The binder covers a mixed surface of the transcriptional regulator MraZ from Chloroflexota, where hydrophobic side chains from several helices lie beside short strands and loops bearing polar and acidic groups. The starting design is a 73-residue minibinder with three helices. All structures and binding effects described here come from computational prediction, not from experiment.

Target sequence: MFCSEYEHTLDTKGRVFIPARHREELGETVFIGRGMDGQLNVYPKAVWEDMAGRLAQANQARPTIRNASRFVFSATEYELDRQGRVLISASLRRFADLGSDVVILGNNDHVEIWSRERWQETCDRVLAQGRDSSDDTTKLSELALSL

Starting binder sequence: SSRSQVIAAFLFLRRSMRLLAEVNKGLKKRFREKFIKDLKGLDPDDVPEYIYDFAEEVWEAILSADDDDDDDD

In silico complex, binder last:
């Protein structure tokens, strides 16, 4: 289970180090695609194959299934090099608005790569929906009302 | 940090719930009510794992939905 947050840099060629903790769970081959909140999703191969298989068997006539399929099936295969780096394509860097500062976080069964600025803005926006002095559980209960 | 994990888990759930609403608004409403009820008794240390497990149930519903319940409106 992926459950950590790391601040890292994207080099000038578009490479990012994947933290060693995540590399152990990801393996050498990963699938990287667009996330629905403007982040990149990095899936272990087995996780991506399971999601893709479940979506392929679902009713593709439903617009929601087609929409989810576009995100999952647009992911492409990448390999980590021996230093644990992955080269993020220019189109993916543009999609996620990646600058030199990135946040790499675990999200249960996959890893996410965010622009550091966009992640900060997202966190601020989410936390502003609850009371400022509330703990995270209280804020979550208030946020749940908006689901 | 723990805060970031809760936020990431919540974003994942929110995305999943939005997709469920496109498939079956009544089912999404029932999932939302269950989530709110479950949080009242939940140990804070279990929150991120619970949210991910709950979102997986939402995904199962999205993938297997046979009913289109349009009378929520």
């Amino acid at each position: 289970m992926f459950c950590s947050e790391y601040e890292h840099t994207l080099d000038t060629k578009g490479r990012v180090f994947i933290p060693a903790r995540h590399r152990e769970e990801l393996g050498e081959t990963v699938f990287i695609g667009r996330g629905m909140d403007g982040q990149l999703n990095v899936y272990p191969k087995a996780v991506w194959e399971d999601m893709a298989g479940r979506l392929a068997q679902a009713n593709q006539a439903r617009p929601t299934i087609r929409n989810a399929s576009r995100f999952v099936f647009s992911a492409t295969e990448y390999e980590l090099d021996r230093q644990g780096r992955v080269l993020i394509s220019a189109s993916l860097r543009r999609f996620a608005d990646l600058g030199s500062d990135v946040v790499i976080l675990g999200n249960n069964d996959h890893v996410e790569i965010w622009s550091r600025e966009r992640w900060q803005e997202t966190c601020d926006r989410v936390l502003a929906q609850g009371r400022d002095s509330s703990d995270d559980t209280t804020k979550l209960s208030e946020l749940a009302l908006s689901l | 940090s723990s805060r970031s994990q809760v936020i990431a888990a919540f974003l994942f759930l929110r995305r999943s719930m939005r997709l469920l609403a496109e498939v079956n608004k009544g089912l999404k409403k029932r999932f939302r009510e269950k989530f709110i009820k479950d949080l009242k008794g939940l140990d804070p240390d279990d929150v991120p794992e619970y949210i991910y497990d709950f979102a997986e149930e939402v995904w199962e519903a999205i993938l297997s939905a046979d009913d289109d319940d349009d009378d929520d409106d």

In the starting model, binder helix 1 runs from target W119 and L127 past M36 and D37 to T64. Helix 2 lies against target residues between L140 and L147, and helix 3 reaches target R54, L55 and N107. Edits always refer to the binder, and each variant is compared with the parent sequence, the best design up to that point.

## Variant 1

The edits under evaluation are F12Y/R15Y, and the resulting binder is predicted to be looser than the parent sequence. In helix 1, binder Y15 keeps the arginine's contact with target M36 but loses its salt bridge to D37, a likely cost of removing the charge. Position 12 only grazes target N107 with either ring.

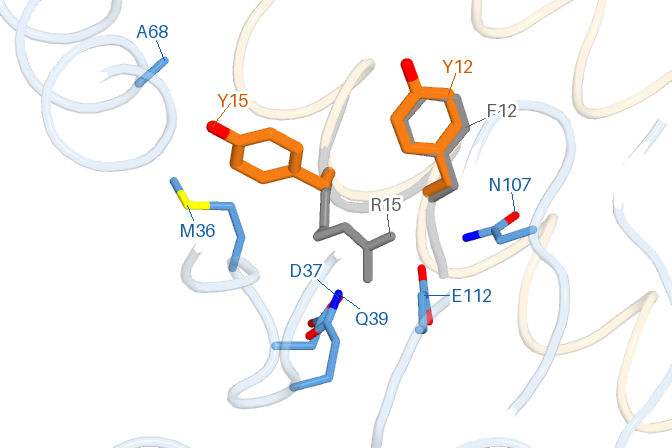
R15Y and F12Y are shown near target M36, D37 and N107, with old side chains gray, new ones orange and target residues blue. The close-ups each come from a single predicted structure, whose polar contacts are dashed; the text follows the consensus of the predictions, so the two can differ.

## Variant 2

If S2R/L11N/E22N/R32I is applied, the parent sequence is expected to remain the better binder. The variant cannot be placed reliably, so explanations rest on the parent's contacts. Binder L11 lies against target W114 and T122, where a polar asparagine probably fits poorly, although the other edits may contribute.

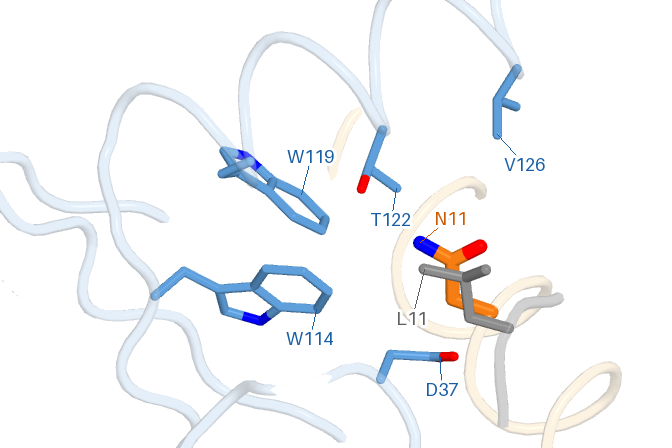
L11N is shown with target W114, W119 and T122.

## Variant 3

With S2F/I7Y/L19Q/E60S in place, predicted binding is much weaker than for the parent sequence, and the binding mode is uncertain. Binder I7 normally nestles among target W119, C123, V126 and L127, which tyrosine may crowd. The edits also remove the leucine facing target M36 and the glutamate paired with target R54.

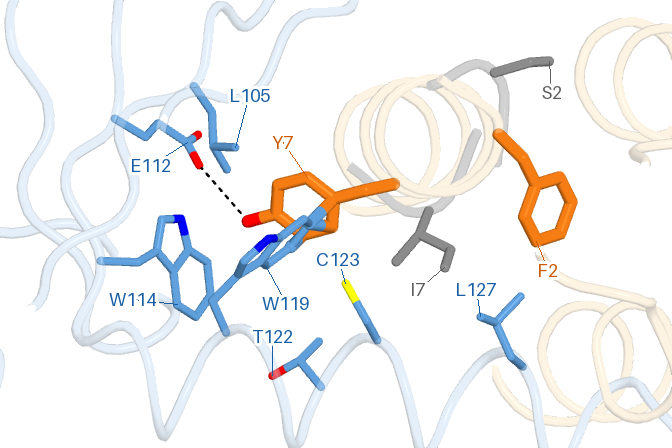
I7Y and S2F are shown with target W119, C123 and L127.

## Variant 4

Versus the parent sequence, Q5W/R15H/M17F/E60F is predicted to bind worse. No dependable complex emerges. Largely neutral histidine and nonpolar phenylalanine are poor replacements for the binder's salt bridges from R15 to target D37 and from E60 to target R54, which may explain the decline.

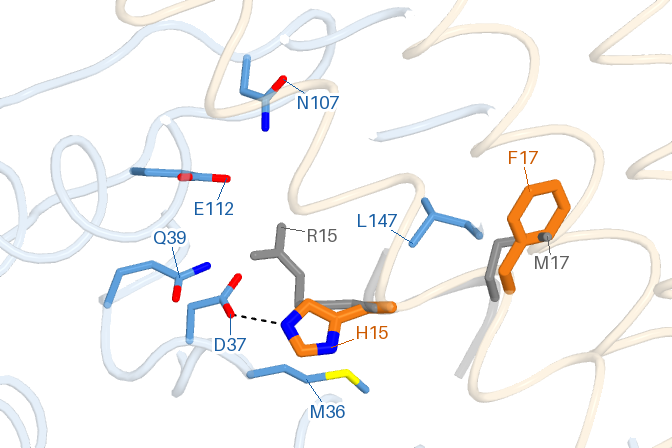
R15H and M17F are shown with target M36, D37 and L147.

## Variant 5

The set I7V/F10M/R15E/E49D gives a looser predicted binder than the parent sequence. Its placement is unresolved, but plausible costs include a negative charge at binder position 15, facing target D37, and reduced hydrophobic bulk at position 7. The binder also gives up the F10 ring that meets target L140, L143 and L147.

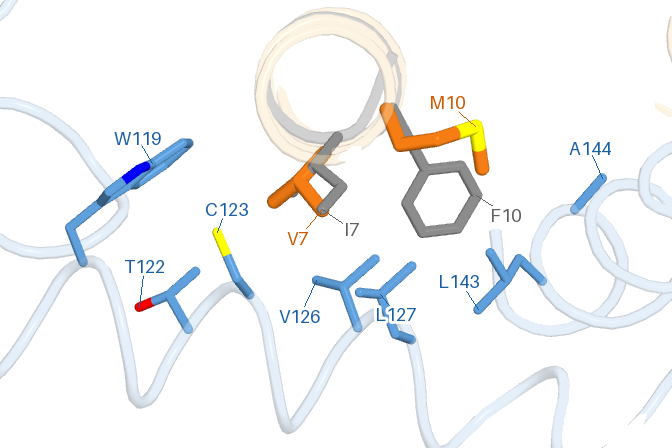
I7V and F10M are shown with target W119, V126 and L143.

## Variant 6

If L13P/I36Q is introduced, the parent sequence is expected to be by far the better binder. Binder L13 contacts target L147, and binder I36, in helix 2, contacts target A144 and L145. The variant's pose is unreliable; a reasonable inference is that proline, lacking a backbone amide hydrogen, disrupts helix 1.

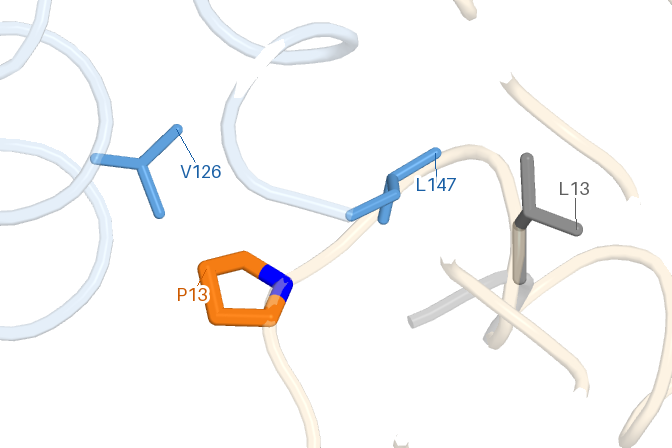
L13P is shown near target V126 and L147, with the variant laid onto the parent's pose.

## Variant 7

With R3F/Q5L/L19A/K28S in place, modelled binding is much weaker than for the parent sequence, with no well-defined arrangement on the target. Alanine is probably too short to replace binder L19 against target M36 and T64. Binder Q5 and K28, which hydrogen-bond to the target backbone at G106 and L147 respectively, are also replaced, so the cause is not isolated.

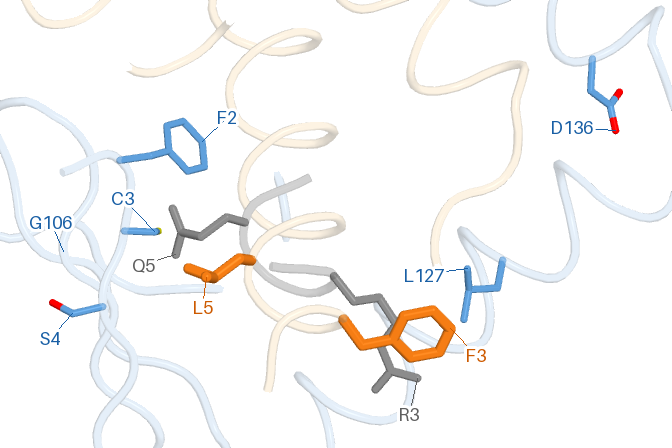
R3F and Q5L are shown with target C3, G106 and L127.

## Variant 8

Versus the parent sequence, F10Q/E56Y is computed to bind worse. Without a trustworthy pose, either edit could be responsible. Glutamine brings a polar amide to the binder position facing target L140, L143 and L147, while tyrosine in helix 3 cannot reproduce the salt bridge to target R54.

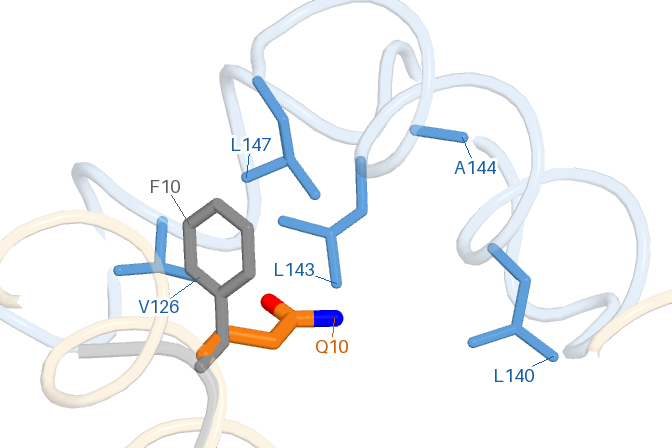
F10Q is shown with target L140, L143 and L147.

## Variant 9

The combination F12I/V23E/F35Y/E56A yields a far looser predicted binder than the parent sequence. The docking is uncertain. Possible costs are a charge where binder V23 touches target T64, a hydroxyl where binder F35 meets target A144 and L147, and removal of the binder glutamate paired with target R54.

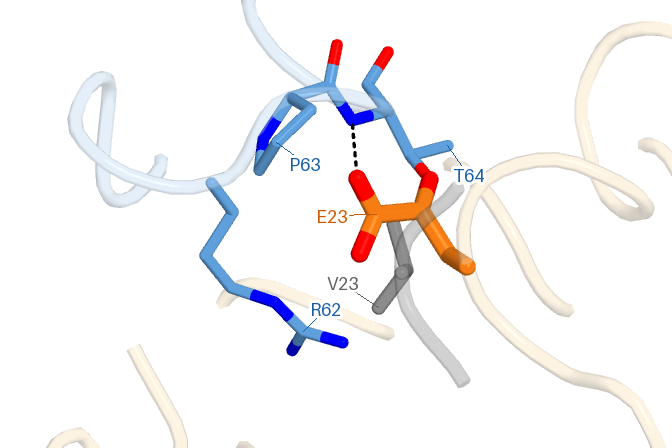
V23E is shown with target R62, P63 and T64.

## Variant 10

If R3L/Q5E/I36A/Y52N is applied, the parent sequence is roughly matched in predicted binding. Binder L3 still touches target L127, but binder E5 and A36 make no persistent contact. Binder N52 retains target N108 while losing the hydrogen bond to N107. New contacts from binder A8 to target N107 and binder V47 to target L140 may compensate. The parent is retained.

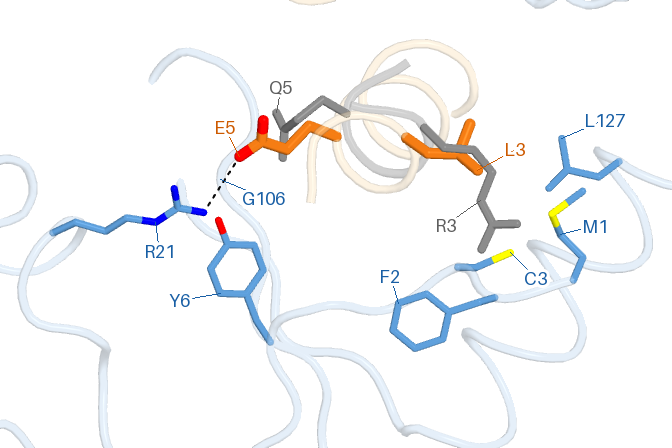
Q5E and R3L are shown with target C3, G106 and L127.

## Variant 11

With E49M/L63M in place, predicted binding is about the same as for the parent sequence. In helix 3, binder M49 gains contact with target M1, and binder M63 adds target A58 to the leucine's partners, R54 and L55. These added contacts bring no clear benefit, and neither edit is kept.

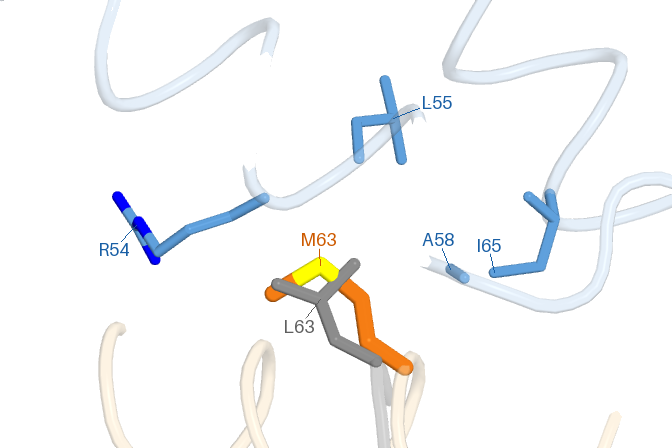
L63M is shown with target R54, L55 and A58.

## Variant 12

Versus the parent sequence, A8R/F10Y is predicted to bind far better. Where alanine made only glancing contact, binder R8 lies along target L105 and W119 and hydrogen-bonds to the backbone of C3, S4 and G106. Arginine plausibly suits this site because its long stem covers nonpolar surface while its tip reaches backbone carbonyls.

Binder Y10 keeps target L143 and L147, exchanges L140 for V126 and adds a hydrogen bond to S146. The edits are not tested separately, and both enter the parent sequence.

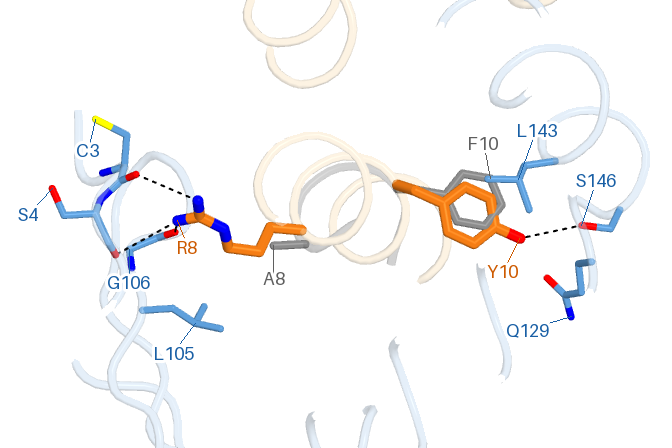
F10Y and A8R are shown with target C3, S4, G106, L143 and S146.

## Variant 13

The pair A9S/R15K produces a far looser predicted binder than the new parent sequence. Binder R15 now bridges target D37 and E112, whereas lysine retains only the M36 contact. The pose shifts, and binder R8 loses its hydrogen bonds to target C3, S4 and N107. Positive charge alone seems insufficient at position 15, although binder S9, which makes no lasting contact, may share responsibility.

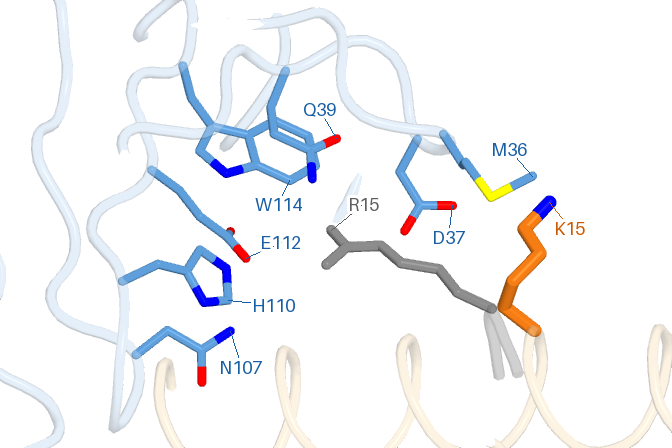
R15K is shown with target M36, D37 and E112.

## Variant 14

If L19A/I51F/Y52R/L63F is introduced, the parent sequence is expected to remain much the better binder. The variant has no convincing placement. Shortening binder L19 probably sacrifices contact with target M36 and N67, while the helix 3 edits alter side chains facing target L140, N107 and R54.

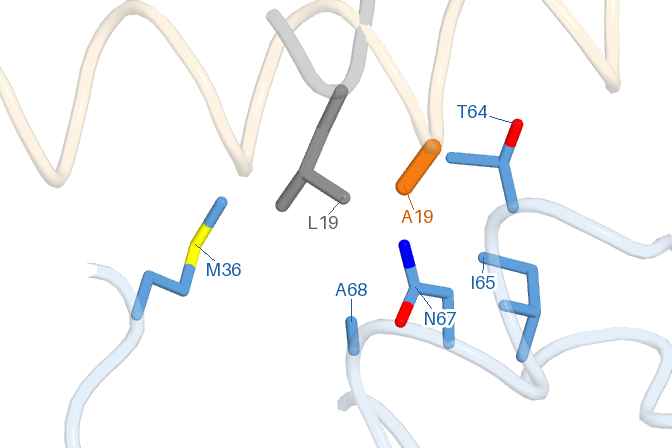
L19A is shown near target M36, T64 and N67, with the variant laid onto the parent's pose.

## Variant 15

With R15E/L19N in place, predicted binding is much weaker than for the parent sequence. The binder adopts a different pose, in which its E15 touches target H110 and lies close to the like-charged E112, with the former salt bridges gone. Binder N19 loses the leucine's contacts with target M36 and N67. Charge repulsion and lost hydrophobic contact probably both contribute.

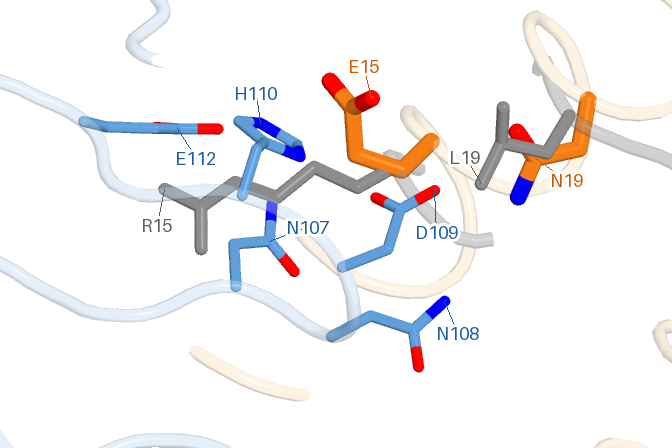
R15E and L19N are shown with target H110 and E112, with the parent laid onto the new pose.

## Variant 16

Versus the parent sequence, V6I/F12Q/W59F/S64E is predicted to bind better. The larger binder I6 turns marginal contact with target D136 and L140 into packing. In helix 3, binder F59 meets target M51, R54 and L55, where tryptophan met L55 and A68. Binder Q12 gives up most of the phenylalanine's contact with the target loop from N107 to H110, and binder E64 makes no steady contribution to the interface.

Binder Y10 also switches its hydrogen bond from target S146 to Q129. Better hydrophobic fit is a plausible explanation, but no edit is isolated, and all four are carried forward.

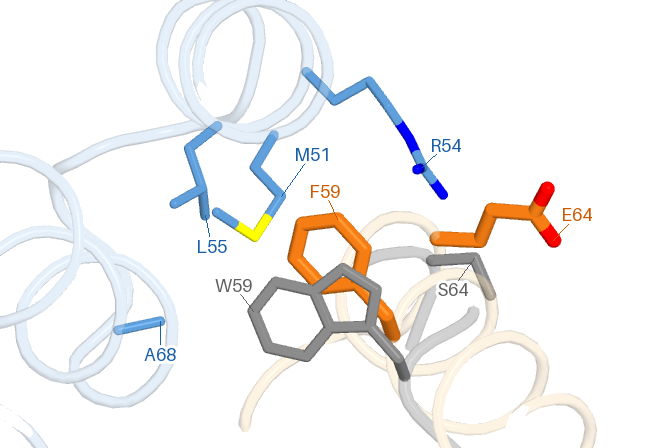
W59F and S64E are shown with target M51, R54, L55 and A68.

## Variant 17

The pair R18I/Y52H gives a binder predicted to be about as tight as the parent sequence. Binder I18 trades a salt bridge with target D37 for contact with M36. Binder H52 stays against target N108 and D109 and adds a hydrogen bond to N108. Gains and losses may cancel, and the edits are not adopted.

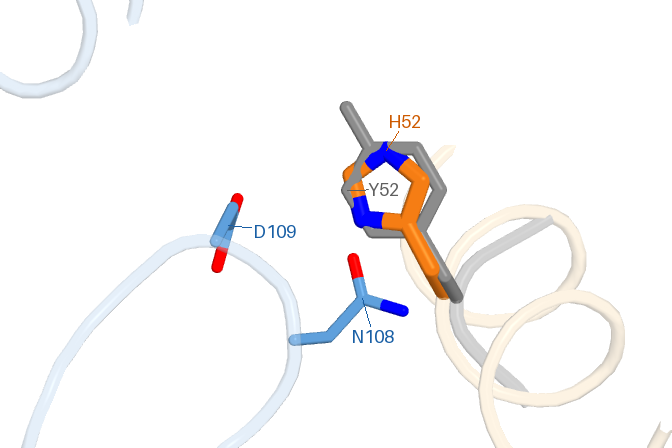
Y52H is shown with target N108 and D109.

## Final design and target preferences

The best design is variant 16, carrying V6I/A8R/F10Y/F12Q/W59F/S64E relative to the start. It is predicted to bind far better than the starting design, with a confidently modelled interface.

Final binder sequence: SSRSQIIRAYLQLRRSMRLLAEVNKGLKKRFREKFIKDLKGLDPDDVPEYIYDFAEEVFEAILEADDDDDDDD

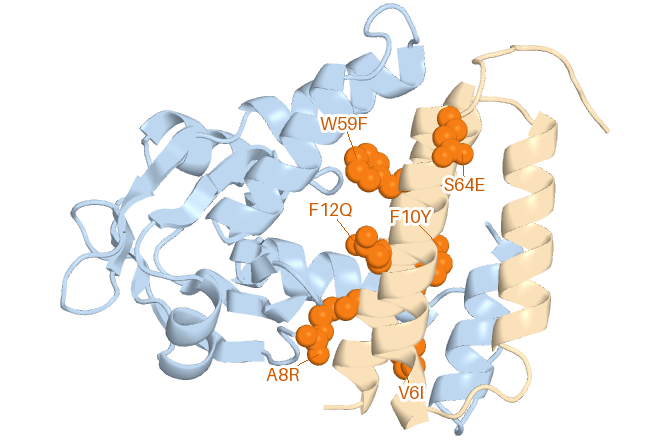
The final complex is shown with the target pale blue, the binder pale orange and side chains that differ from the start as orange spheres.

Because every variant combines edits, preferences at single positions are inferences. The predictions favor an interface centred on binder helix 1, with aliphatic side chains at positions 6, 7 and 11 against target L140, W119 and W114, respectively. They favor tyrosine at position 10, combining hydrophobic contact with a hydrogen bond, and leucine at position 19, against target M36. Arginine suits position 8, where it reaches the target backbone at G106, and position 15, between target D37 and E112.

Elsewhere on the binder, the models support F35 against target A144 and L147, E56 paired with target R54, and F59 against target M51 and L55. Positions 3, 5, 18, 36, 49, 52 and 63 tolerate at least some substitutions. The predictions argue against replacing binder R15, even with lysine, against small or polar residues at position 19, against losing the ring at position 10, and against proline within helix 1.